# Mutating a minibinder against a bacterial PIN domain protein

The target, a bacterial PIN domain protein: MYLIDTNIFLEVLLDQERSAECQELLETLQDREVLFYVSSFTIHSIEVILERNELYEPLVDFLYDIHKTKGLKRFDTDTLEEMEAIKLAQKSSLDCDDAIQYYICKTYNFKIVSFDNHFDSTDVERIEPKDVFTPPAPFSSC

The starting binder: NHNGWRSRSYQQASDKLRDYLPEVKEELEVVEAAYEAVEDDDSEGAEALKRELRAEIRFLRKLVRMMGN

Folding the sequences together gives this model.
Amino acid sequence: MYLIDTNIFLEVLLDQERSAECQELLETLQDREVLFYVSSFTIHSIEVILERNELYEPLVDFLYDIHKTKGLKRFDTDTLEEMEAIKLAQKSSLDCDDAIQYYICKTYNFKIVSFDNHFDSTDVERIEPKDVFTPPAPFSSC
Amino acid sequence: NHNGWRSRSYQQASDKLRDYLPEVKEELEVVEAAYEAVEDDDSEGAEALKRELRAEIRFLRKLVRMMGN
């Protein structure tokens, strides 16, 4: 199972250099069973960015796309889980939001889909969108 | 007619957000300079200001990381 990090959605919304591979991933999830998650922290981070720029129509469309993407489910943490994530942040170089993403991935055995290499210093596996649907086994080819 | 992750509204967003990222970077430089100016001041008022500036720096650095490379 996978957790999709905030920068994946922002790559699409900003139409940045790697937006095409992020968009392809998200479009592939439209017709799939639930295998991917997005945290409430990611959703709220994007809401802040869009609202600060008065981009209300894109914000409504973003929330609708989250709701309609069959392969993407919202993941909410409870108060005790967030407390545990804060304790982890004190032991790492991660900020609170990254610590919540790390906590979810560690606790529920998710890989993180992210361009942020800060996770490479952790025991959570980071993967990029283009590699999510790579056939199993680079080791089968090794 | 909503086109999923290809919505026309996202094109409006990208046009505006590409201008937003440089603004965030400029604000980050301003806030970092303000923190450096008071970094060695241990007074109660300066400690309160440093806490606010550190929180703002953390937030702005996160925005830069999320939106850019």

Every structure and outcome here comes from a computer model, with nothing measured in a laboratory.

## Lysine 62 to arginine

In which direction does changing lysine 62 to arginine push binding?

Prediction: Nowhere; it stays put. From the binder's second helix, either positive side chain forms a salt bridge with the target's Asp97. The starting design remains the baseline.

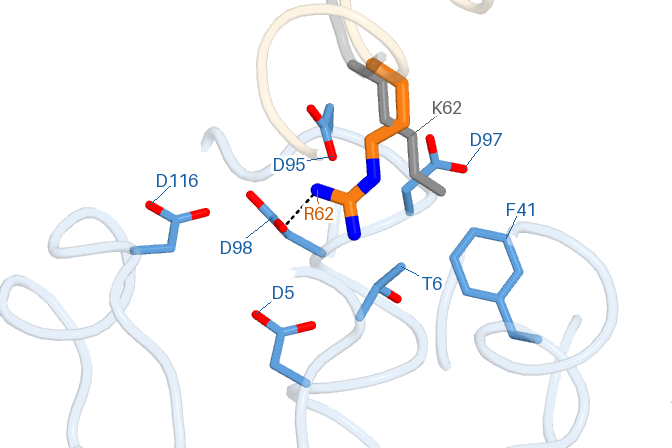
Lysine 62 to arginine near Asp97 and Asp98, with the old side chain gray, the new one orange and target residues blue. These views use one predicted model apiece and draw its polar contacts as dashes; the text goes by what most predictions agree on, which may be fewer bonds.

## Serine 14 to alanine

Would the serine 14 to alanine variant be a stronger or a weaker candidate?

Prediction: Neither; it seems equivalent. This first-helix position hydrogen-bonds to the target's Leu13 backbone to backbone, which needs no hydroxyl. Alanine also preserves the packing against target Leu14 and Asp15. Ser14 stays.

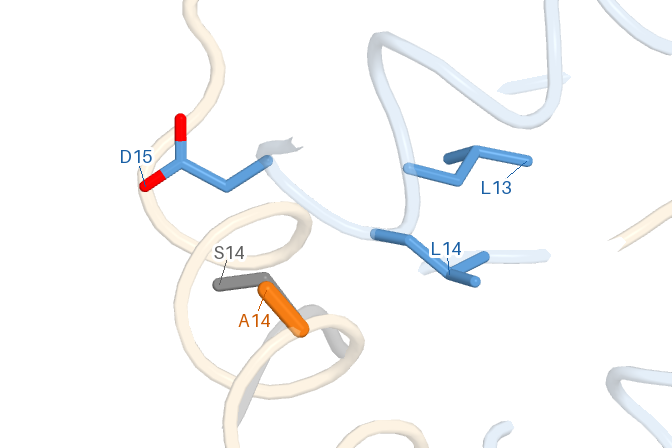
Serine 14 to alanine beside the target's Leu13, Leu14 and Asp15.

## Arginine 6 to glutamine

Which word fits binding with arginine 6 changed to glutamine: stronger or weaker?

Prediction: Neither; about equal. In the binder's opening loop, arginine hydrogen-bonds to the target's Gln23 and forms a salt bridge with its Glu27. Glutamine reaches only Glu27, where a neutral hydrogen bond apparently suffices. Arg6 stays.

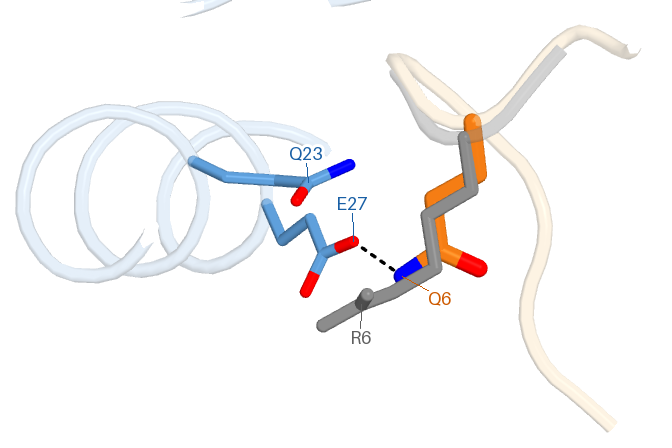
Arginine 6 to glutamine near the target's Gln23 and Glu27.

## Tyrosine 10 to leucine

Which way does tyrosine 10 to leucine move binding?

Prediction: Downward. From the first helix, tyrosine lies against the target's Leu13, Pro58, Asp61 and Phe62, hydrogen-bonding to Asp65 and the nearby backbone. Leucine touches only Phe62. This site probably needs both the broad ring and its hydroxyl, so Tyr10 stays.

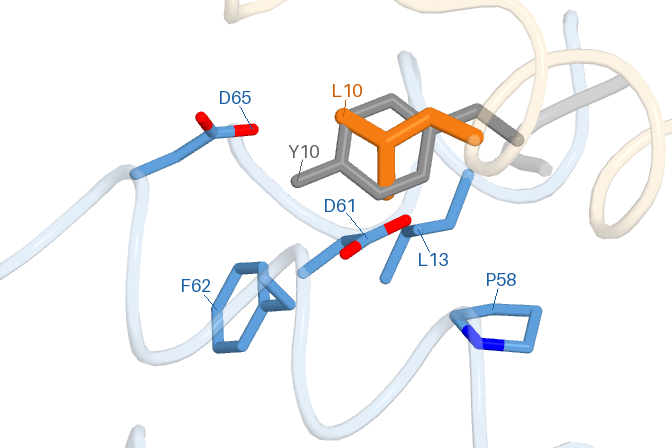
Tyrosine 10 to leucine among the target's Leu13, Pro58, Asp61, Phe62 and Asp65.

## Serine 7 to arginine

Does serine 7 to arginine make a stronger or a weaker candidate?

Prediction: Neither, it seems. This loop residue trades a hydrogen bond to the target's Asp61 for salt bridges with Asp61 and Asp65. However, arginine approaches the target's positive Lys68, and the binder's His2 loses contacts. Gains and losses may cancel, and Ser7 stays.

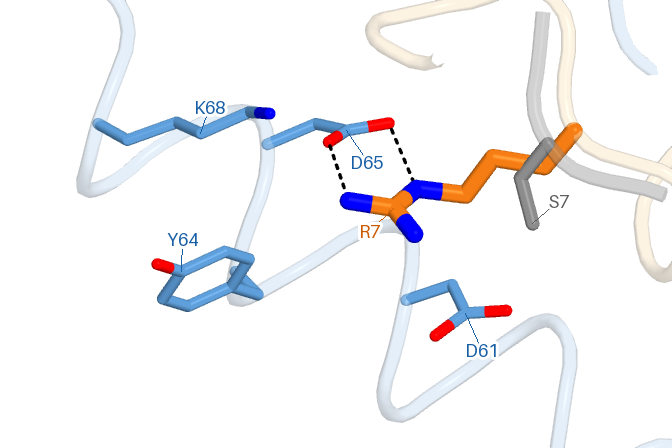
Serine 7 to arginine near the target's Asp61, Asp65 and Lys68.

## Tyrosine 20 to histidine

Stronger or weaker: which describes binding after tyrosine 20 becomes histidine?

Prediction: Much weaker. Tyrosine, in the first helix, hydrogen-bonds to the target's Arg52 and rests against its Asn53. The smaller histidine may fall short of them, but the model cannot place this variant reliably, so its contacts are unknown. Tyr20 stays.

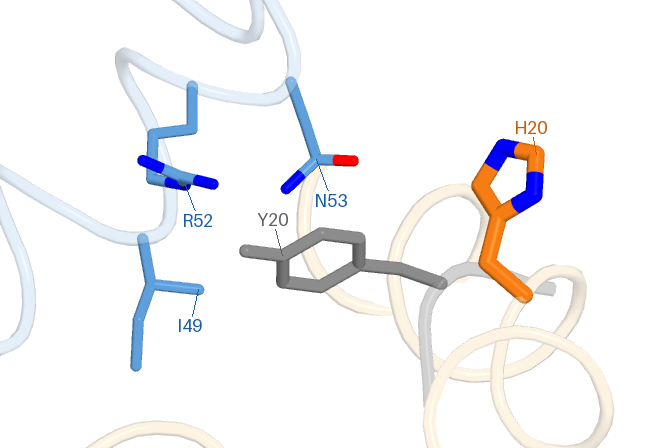
Tyrosine 20 to histidine, with the variant laid onto the earlier pose, near the target's Ile49, Arg52 and Asn53.

## Methionine 66 to aspartate

In which direction does methionine 66 to aspartate push binding?

Prediction: Upward. Both residues touch the target's Thr6 from the second helix, and a short polar side chain may suit that polar neighbor better. Elsewhere, the binder's Arg18 gains a salt bridge to target Asp15 and its Arg58 meets target Asp97, while its Lys62 loses the bridge to Asp97. This variant becomes the baseline.

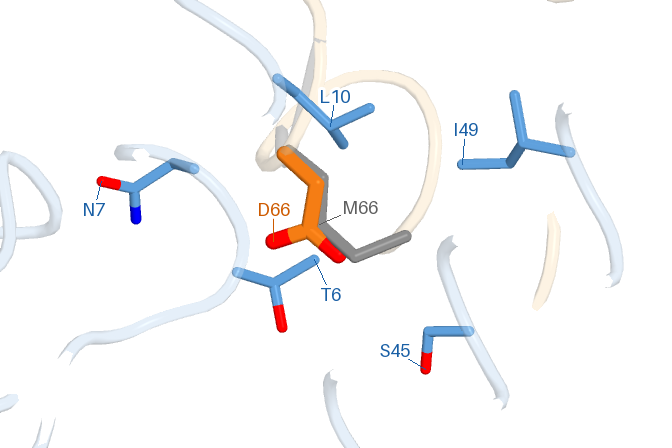
Methionine 66 to aspartate near the target's Thr6, Asn7 and Leu10.

## Serine 9 to arginine

Would the serine 9 to arginine variant be a stronger or a weaker candidate?

Prediction: Weaker, it seems. Serine, in the first helix, fits against the target's Glu57 and Pro58 and hydrogen-bonds to its Asp61. Arginine forms salt bridges with Asp61 and Asp65 but abandons that packing, and the binder's His2 and Ser7 lose touch with Asp61. The close fit probably matters more than added charge. Ser9 stays.

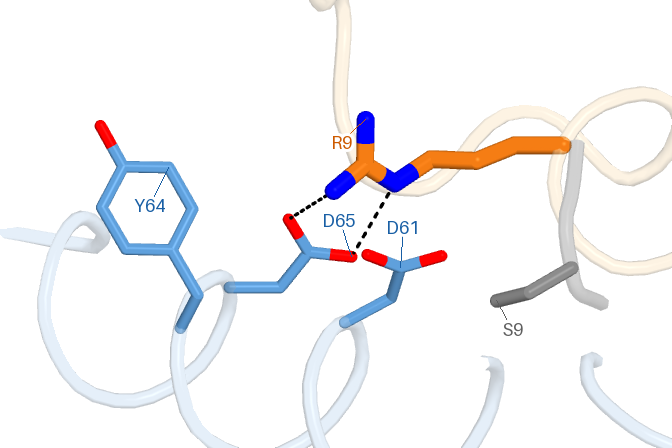
Serine 9 to arginine near the target's Asp61, Tyr64 and Asp65, with the old binder laid onto the new pose.

## Methionine 67 to leucine

Pick the word for binding with methionine 67 changed to leucine: stronger or weaker?

Prediction: Weaker. Near the second helix's end, methionine nestles against the target's Leu14 and Ile49 while its backbone hydrogen-bonds to target Gln16. Leucine meets only target Leu10. Both are hydrophobic, so methionine's reach and flexibility likely make the difference. Met67 stays.

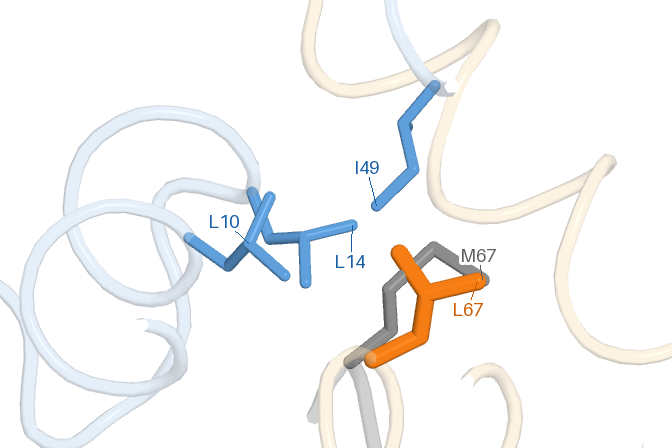
Methionine 67 to leucine among the target's Leu10, Leu14 and Ile49.

## Lysine 62 to arginine, with Asp66 present

Where does lysine 62 to arginine send binding in the current baseline?

Prediction: Nowhere; it holds steady. Lysine now only grazes the target's Asp97. Arginine packs against target Phe41 and Asp97, hydrogen-bonds to the latter's backbone and forms a salt bridge with Asp98. The contacts do not explain why this brings no gain. Lys62 stays.

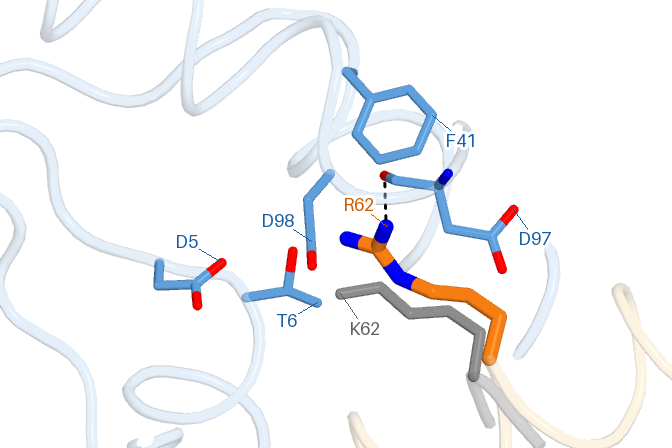
Lysine 62 to arginine near the target's Phe41, Asp97 and Asp98.

## Aspartate 19 to arginine

Is the aspartate 19 to arginine variant a stronger or a weaker candidate?

Prediction: Neither; it looks equivalent. This first-helix position makes no lasting target contact with either residue, which probably explains why reversing its charge is tolerated. Asp19 stays.

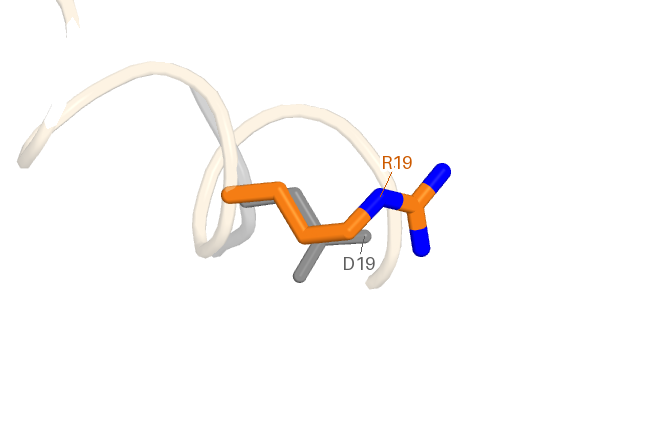
Aspartate 19 to arginine, with no target residue close enough to draw.

## Alanine 13 to tyrosine

With alanine 13 changed to tyrosine, is the word stronger or weaker?

Prediction: Weaker. Alanine sits in the first helix against the target's Pro58. Tyrosine adds packing with target Leu55 and a hydrogen bond to Glu57, but the binder's His2, Ser7 and Arg18 lose contacts as others shift. Its bulk may unsettle the helix, so Ala13 stays.

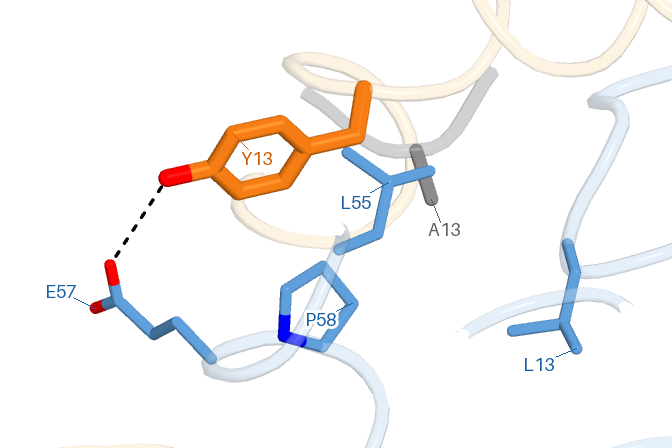
Alanine 13 to tyrosine near the target's Leu55, Glu57 and Pro58.

## Proline 22 to valine

In which direction does proline 22 to valine push binding?

Prediction: Upward. Neither residue holds a contact with the target, so the effect is probably indirect. Proline lacks the backbone NH that a helix uses for hydrogen bonding, and replacing it may let the first helix settle. The binder's Arg6 gains contact with target Gln23 and its Leu17 with target Leu50, although its Arg18 loses the salt bridge to Asp15. The baseline now carries Val22 and Asp66.

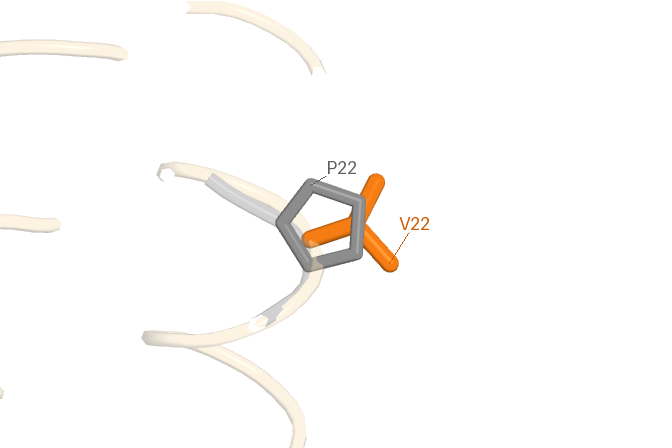
Proline 22 to valine, with no target residue near enough to show.

## Alanine 13 to arginine

Would alanine 13 to arginine give a stronger or a weaker candidate?

Prediction: Weaker, it seems. Arginine touches the target's Leu55 and Pro58, as alanine now does, and forms no salt bridge with nearby Glu57. The binder's Trp5 also loses its packing against target Glu27. As with tyrosine, size is the likely problem. Ala13 stays.

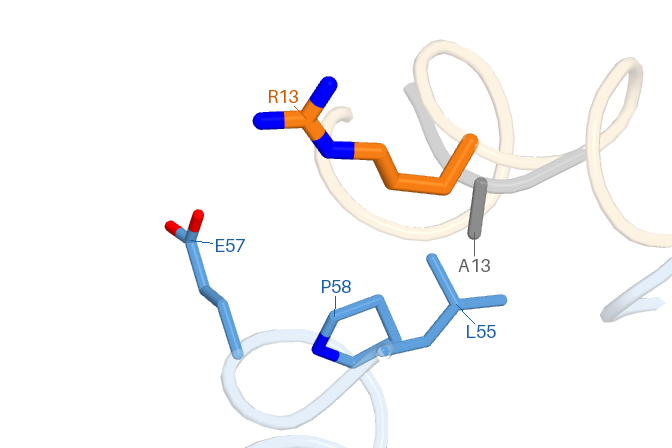
Alanine 13 to arginine beside the target's Leu55, Glu57 and Pro58.

## Serine 7 to asparagine

Which word suits binding after serine 7 becomes asparagine: stronger or weaker?

Prediction: Neither; about equal. Asparagine rests against the target's Asp61 without serine's hydrogen bond. Arginine is tolerated too, suggesting that this loop position accepts varied polar residues. Ser7 stays.

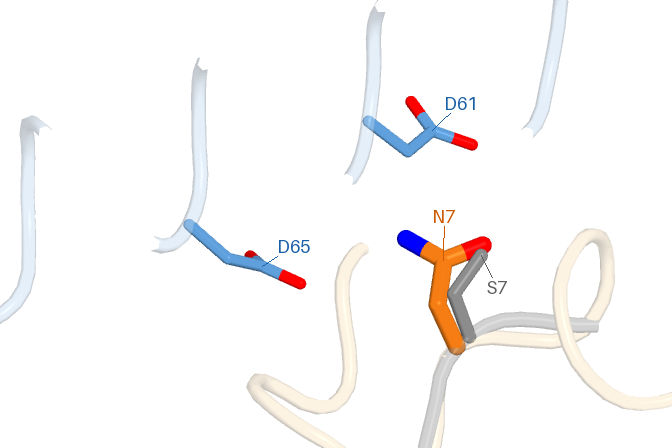
Serine 7 to asparagine near the target's Asp61 and Asp65.

## Arginine 58 to lysine

Which way does arginine 58 to lysine move binding?

Prediction: Neither way. This second-helix residue shifts its contact from the target's Asp97 to its Asp95. Either way a positive side chain lies beside an acidic patch, which may be enough. Arg58 stays.

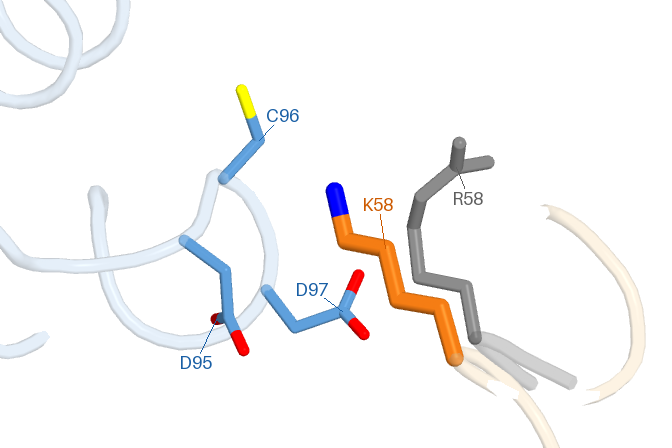
Arginine 58 to lysine near the target's Asp95, Cys96 and Asp97.

## Glutamine 12 to valine

Does glutamine 12 to valine yield a stronger or a weaker candidate?

Prediction: Neither; it seems equivalent. Glutamine only brushes the target's Glu57 from the first helix, so little appears lost when valine makes no lasting contact. Gln12 stays.

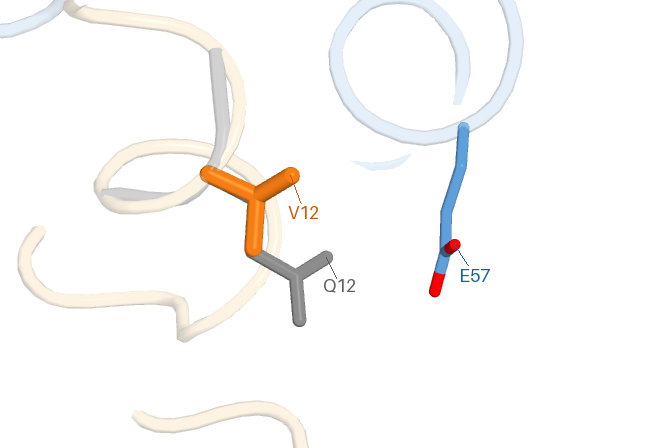
Glutamine 12 to valine near the target's Glu57.

## Aspartate 66 to asparagine

Choose the word for binding with aspartate 66 changed to asparagine: stronger or weaker?

Prediction: Neither; about equal. Asparagine keeps aspartate's shape and its contact with the target's Thr6. The earlier gain over methionine therefore probably reflects small size or polarity rather than negative charge. Asp66 stays.

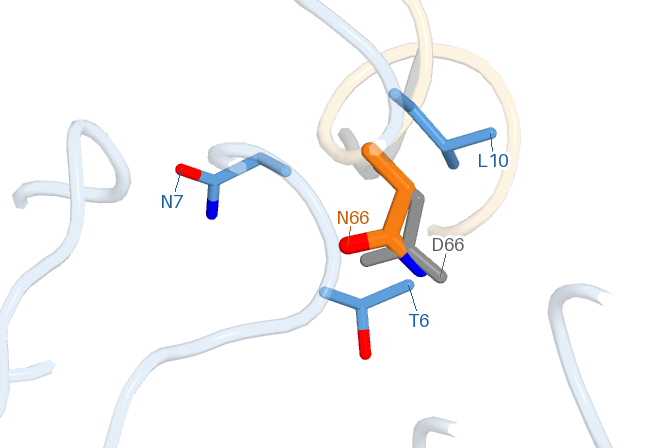
Aspartate 66 to asparagine near the target's Thr6, Asn7 and Leu10.

## What this target wants

The best design carries methionine 66 to aspartate and proline 22 to valine: NHNGWRSRSYQQASDKLRDYLVEVKEELEVVEAAYEAVEDDDSEGAEALKRELRAEIRFLRKLVRDMGN

Its interface is modelled with confidence, and its predicted binding is far stronger than the starting design's.

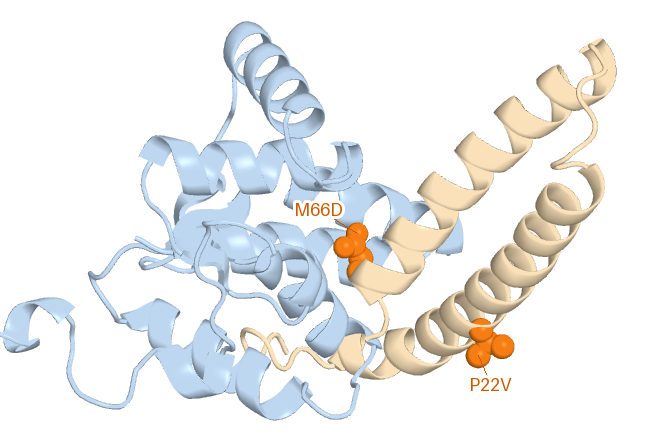
The whole final complex, with the target pale blue, the binder pale orange and the mutated side chains as orange spheres.

The predictions favor tyrosine at binder positions 10 and 20, where a ring and hydroxyl can combine packing with polar contact, and flexible methionine at 67, against the target's Leu14 and Ile49. The binder's Trp5 and Leu17 also cover hydrophobic target surface, though neither is tested by mutation.

Small residues are favored at binder positions 9 and 13, beside the target's Pro58, along with a short polar residue at 66 and valine over proline at 22. The binder's Arg58, Lys62 and Arg65 face the target's aspartates, with lysine and arginine interchangeable at 58 and 62. Positions 6, 7, 12, 14 and 19 tolerate the mutations tried.

The changes to avoid, by these predictions, are shrinking either tyrosine, putting leucine at 67, and crowding 9 or 13 with a large side chain, even one that offers new salt bridges or hydrogen bonds.